Mutating a nanobody against a bacterial cupin domain protein

The target is a bacterial cupin domain protein: MSASGKIQSCRARSVAFLMLVATSIAVAASPGDQLRLDPKDIAALSKGNAGAGTSGVAGIQTTILFGDPAAPGPYTIALRVPAHTTIAAHTHRDNRSAVVVSGTWWFGYGSVNTKDKLKALAPGSFYTEPGDQAHFARTEDQPAVVYITGVGPTDTHYLDASADPRRP

The starting nanobody, numbered sequentially along its chain, is: QVKLQESGGGLVQPGESLTLSCAVSVRSFSTYWMGWYRQAPGKQREMVASIFTDGRTIYLDSVKGRFTVSRDNTKNTVKLQMNSLKPEDTAIYYCNAQLEEGYTVDVYWGQGTQVTVSS

All structures and binding changes described here are computed predictions, not experimental observations.

1. The binder's S50 lies in CDR2 and has no assignable contacts, because the starting design has no reliable pose. What happens to affinity when S50A is introduced? Prediction: affinity falls. Alanine removes a hydroxyl, but the variant's placement is also uncertain, so no particular interaction can be blamed.

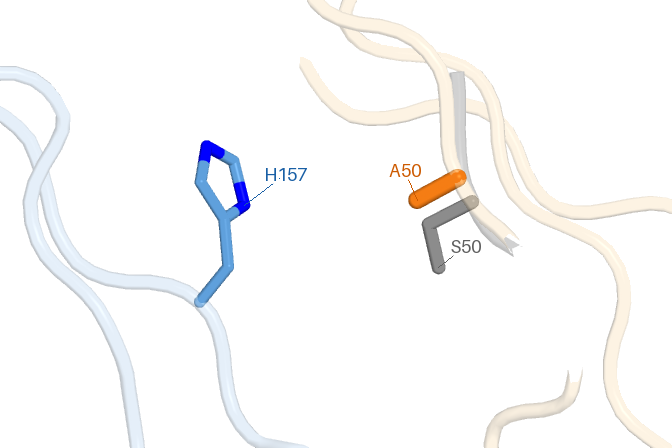
S50A near the target's H157, with the old side chain in gray, the new one in orange and the target in blue. Throughout, dashed lines are the polar contacts of just the one model drawn; the text follows the consensus of the predictions, so the two can differ.

2. The binder's V105, in CDR3, likewise has no established partner. What happens to binding when the binder carries V105Q? Prediction: binding probably deteriorates. A small hydrophobic side chain becomes longer and polar, and no trustworthy pose emerges to explain the decline.

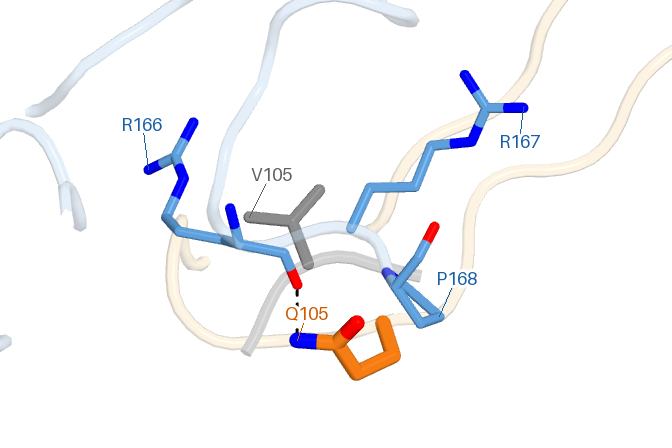
V105Q with the target's R166, R167 and P168, the old binder superimposed on the new pose.

3. The next variant combines S50G and R56K in CDR2 with Y103Q in CDR3, all without known contacts. Does it retain less affinity than the parent, still the starting design? Prediction: yes, it retains less. The binding mode stays unresolved, and the three effects cannot be separated.

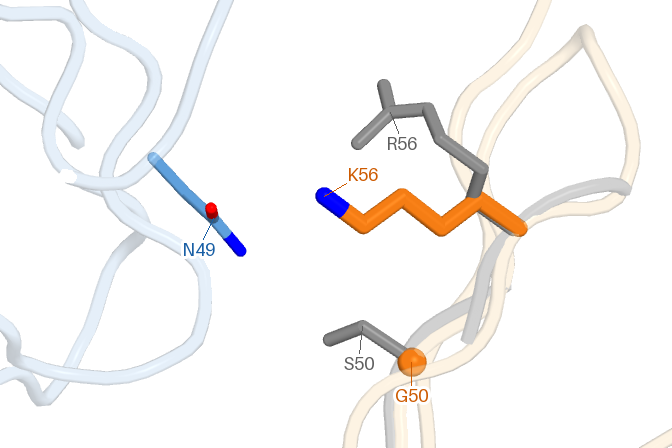
R56K and S50G with the target's N49, the old binder superimposed on the new pose.

4. R56Q alone neutralizes a positive charge in CDR2 whose partners are undefined. What is its expected effect? Prediction: it is expected to diminish binding. The charge or reach of arginine may matter, although there is no dependable pose in which to check this.

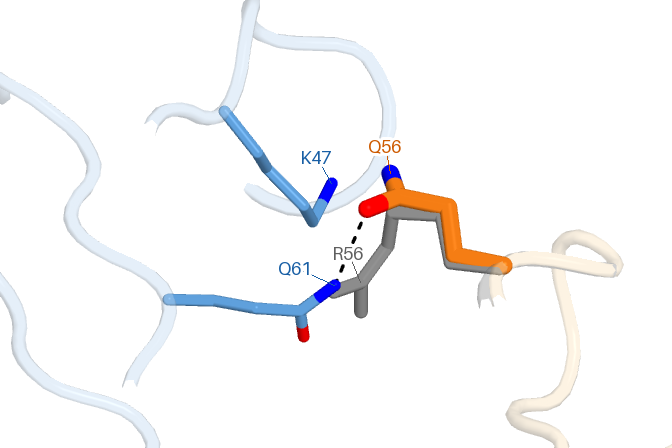
R56Q with the target's K47 and Q61, the old binder superimposed on the new pose.

5. The binder's F52 is an aromatic CDR2 residue, also without assigned contacts. Does F52N tend to improve or spoil binding? Prediction: it tends to spoil it. Asparagine offers less surface for packing than a phenyl ring, a plausible cost, but the variant's position remains uncertain.

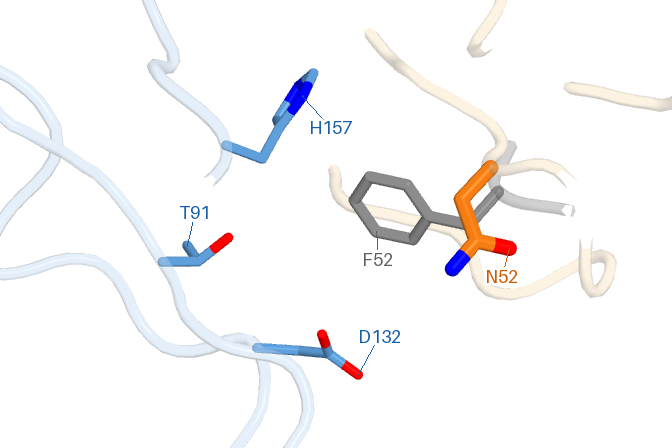
F52N with the target's T91, D132 and H157.

6. The binder's T31, in CDR1, has no identified partner either. What happens to affinity with the more hydrophobic T31I? Prediction: affinity rises, and this variant becomes the parent. The complex now has a credible pose, yet I31 makes no consistent contact with the target. Any benefit is presumably indirect, perhaps through loop shape.

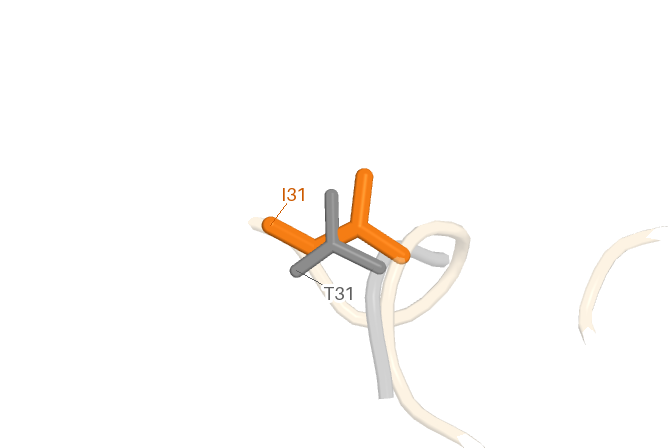
T31I, with no target residue close enough to draw.

7. In the new parent, S50 hydrogen-bonds to the target's H157, while Y103 and V107 in CDR3 rest against the target's A50 and R167, respectively. What happens to binding with S50D, Y103R and V107E together? Prediction: binding probably deteriorates sharply. The pose is no longer reliable. Placing three charges at previously neutral contacts may be costly, though none is tested alone.

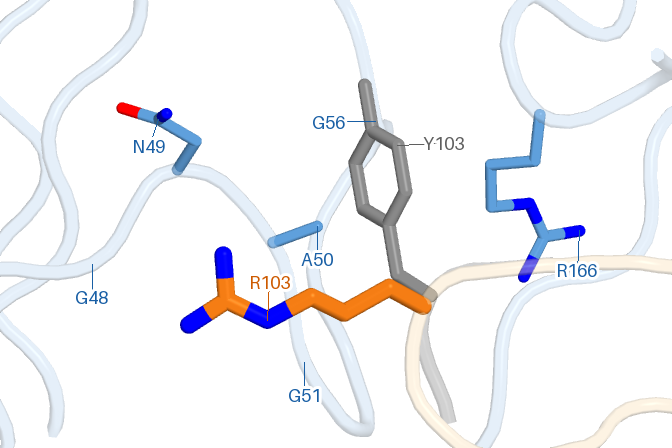
Y103R with the target's G48, N49, A50, G51, G56 and R166.

8. The binder's M34, in CDR1, has no lasting contact with the target. Does the M34L variant retain less affinity than the parent? Prediction: yes, it retains less, and its pose becomes uncertain. Contacts do not explain this. Position 34 usually faces a nanobody's core, so branched leucine might disturb the support beneath the loops.

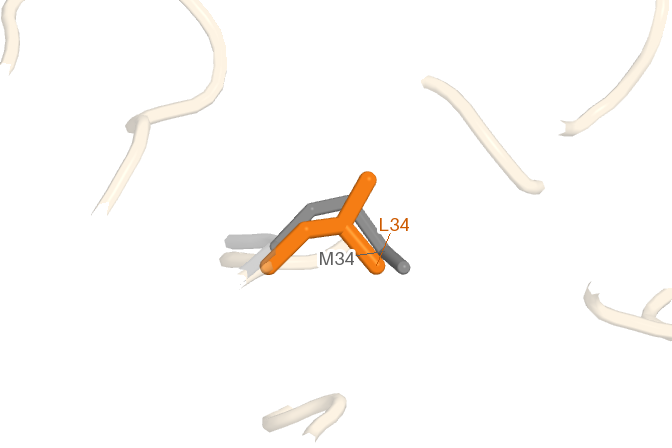
M34L, with no target residue within drawing range.

9. In CDR2, D54 forms a salt bridge with the target's R93. In CDR3, Q98 grazes the target's H157 and A161, while E100 pairs with R166, hydrogen-bonds to the T156 backbone and lies against the like-charged D155. What is the expected effect of D54Q, Q98I and E100S? Prediction: they are expected to diminish binding greatly. No convincing pose remains. Removing both acidic partners of the target's arginines is a likely cause, although Q98I could contribute.

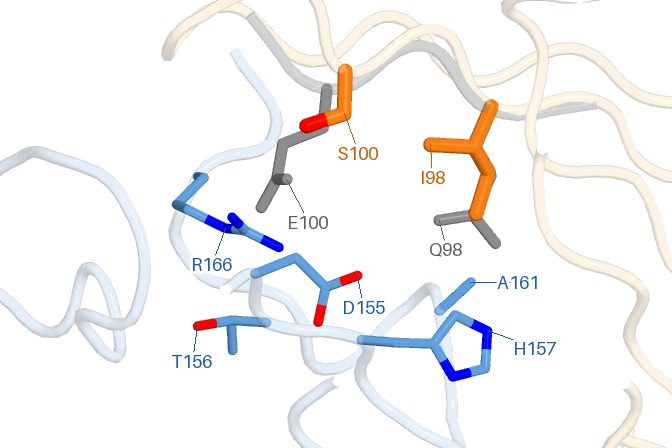
E100S and Q98I with the target's D155, T156, H157, A161 and R166, the variant overlaid on the parent's pose.

10. The binder's R56 forms salt bridges with the target's D132 and D155 while lying against the like-charged R93. S50 bonds to the target's H157, and D106 in CDR3 brushes its P168. Do S50L, R56E and D106W tend to improve or spoil binding? Prediction: they tend to spoil it badly. The pose becomes indeterminate. Glutamate would face two aspartates and leucine cannot make serine's hydrogen bond, so either could be responsible; tryptophan's share is unknown.

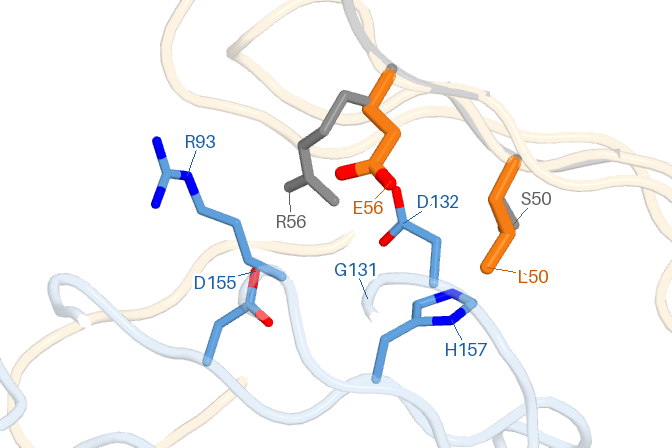
R56E and S50L with the target's R93, G131, D132, D155 and H157, the variant overlaid on the parent's pose.

11. S50 and R56 have those same partners, and the binder's V105 sits against the target's R166. What happens to affinity when S50L, R56G and V105R are introduced? Prediction: affinity falls steeply. The variant has no secure placement. It gives up the side chains that bond to H157 and the aspartates, and it puts a positive charge beside R166. These costs may well add up.

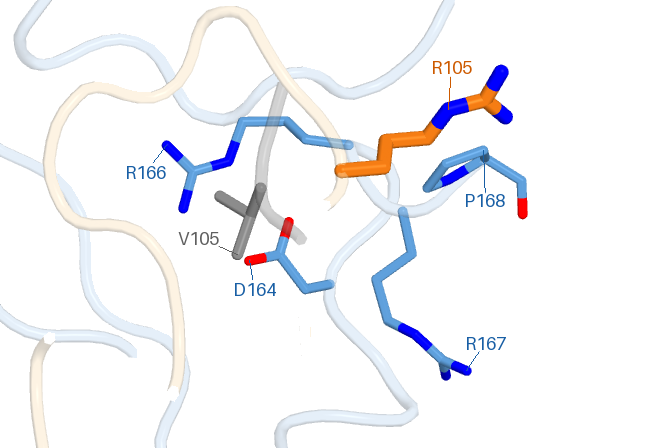
V105R with the target's D164, R166, R167 and P168, the variant overlaid on the parent's pose.

12. The binder's W33, in CDR1, covers the target's D155, T156 and H157, while S50 bonds to H157 and V107 leans on R167. What happens to binding with W33I, S50N and V107Q? Prediction: binding probably improves greatly, and all three mutations pass into the new parent. I33 only skims H157, whereas N50 both bonds to it and packs against it. Q107 hydrogen-bonds to the target's A161 backbone and contacts A161 and R167. The binder's V105 gains a backbone-to-backbone hydrogen bond with R166, and its E100 loses both the T156 bond and the unfavorable closeness to D155. Less bulk at 33 may let the amides settle against the target, but no single mutation can be credited.

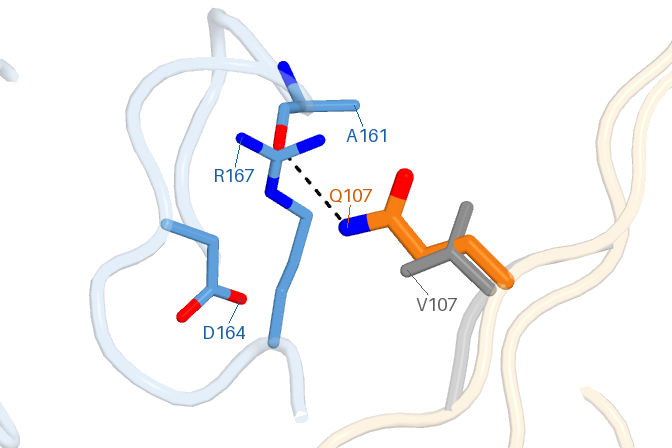
V107Q with the target's A161, D164 and R167.

13. The binder's N50 now holds the target's H157 through both packing and a hydrogen bond. Does the N50A variant retain less affinity than the parent? Prediction: yes, it retains less. Alanine still touches H157 but loses the bond. Elsewhere, the binder's I58 packs against H157 and its M47 gains a backbone hydrogen bond with L159, apparently without compensating. Together with S50A, this suggests that hydrogen bonding matters at position 50.

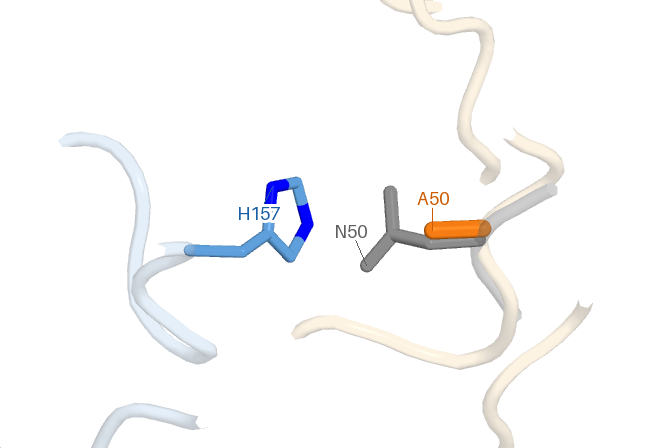
N50A with the target's H157.

14. The binder's I31 still has no stable target contact, and D106 only just reaches the target's P168. What is the expected effect of I31T with D106Y? Prediction: the pair is expected to enhance binding, and the variant becomes the parent. The restored T31 makes no steady contact either. Y106 packs against P168, and the binder's Y103 gains contact with the target's G51. Aromatic rings suit proline, making tyrosine the likelier contributor, though it is not tested alone.

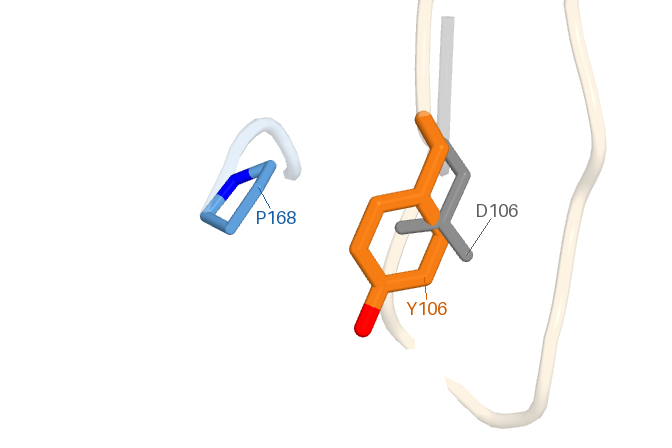
D106Y with the target's P168.

15. The binder's I58, in CDR2, lightly touches the target's T91, D132 and H157. Does I58V, which removes one carbon, tend to improve or spoil binding? Prediction: it tends to spoil it severely, so the parent stays. V58 packs against D132 but no longer reaches the other two. Isoleucine may fill this space better, though such light contacts hardly explain so large a loss.

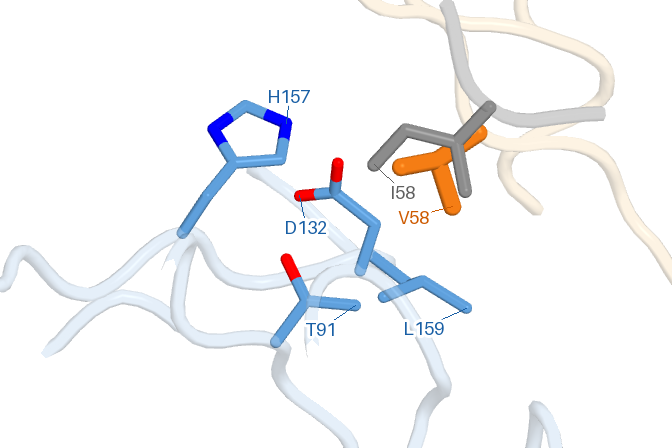
I58V with the target's T91, D132, H157 and L159.

The best design comes from variant 14. It carries W33I, S50N, D106Y and V107Q, has a confidently modelled interface, and is predicted to bind far better than the start: QVKLQESGGGLVQPGESLTLSCAVSVRSFSTYIMGWYRQAPGKQREMVANIFTDGRTIYLDSVKGRFTVSRDNTKNTVKLQMNSLKPEDTAIYYCNAQLEEGYTVYQYWGQGTQVTVSS

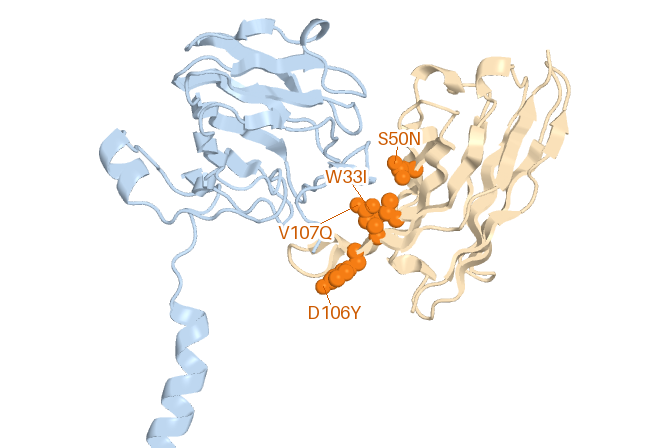
The final complex, with the target in pale blue, the binder in pale orange and side chains that differ from the start as orange spheres.

For this target, the predictions favor a CDR2 that surrounds H157 with a small hydrogen-bonding side chain (N50) and an aromatic ring (F52), with isoleucine kept at 58. They also favor complementary charges: the binder's D54 meets the target's R93, and its R56 meets D132 and D155.

In CDR3, the favored residues are uncharged. The binder's Y103 lies on the target's A50 and G51, T104 and Y106 on P168, and V105 along R166, while the amide of Q107 reaches the A161 backbone. The binder's framework adds hydrophobic packing, with Y37 and W109 against A161 and M47 against L159.

The predictions disfavor alanine at 50, asparagine at 52, glutamine at 56 or 105, valine at 58 and leucine at 34. They also argue against removing the charge at 54 or adding charges at 50, 103, 105 or 107, although that evidence comes only from combined mutations.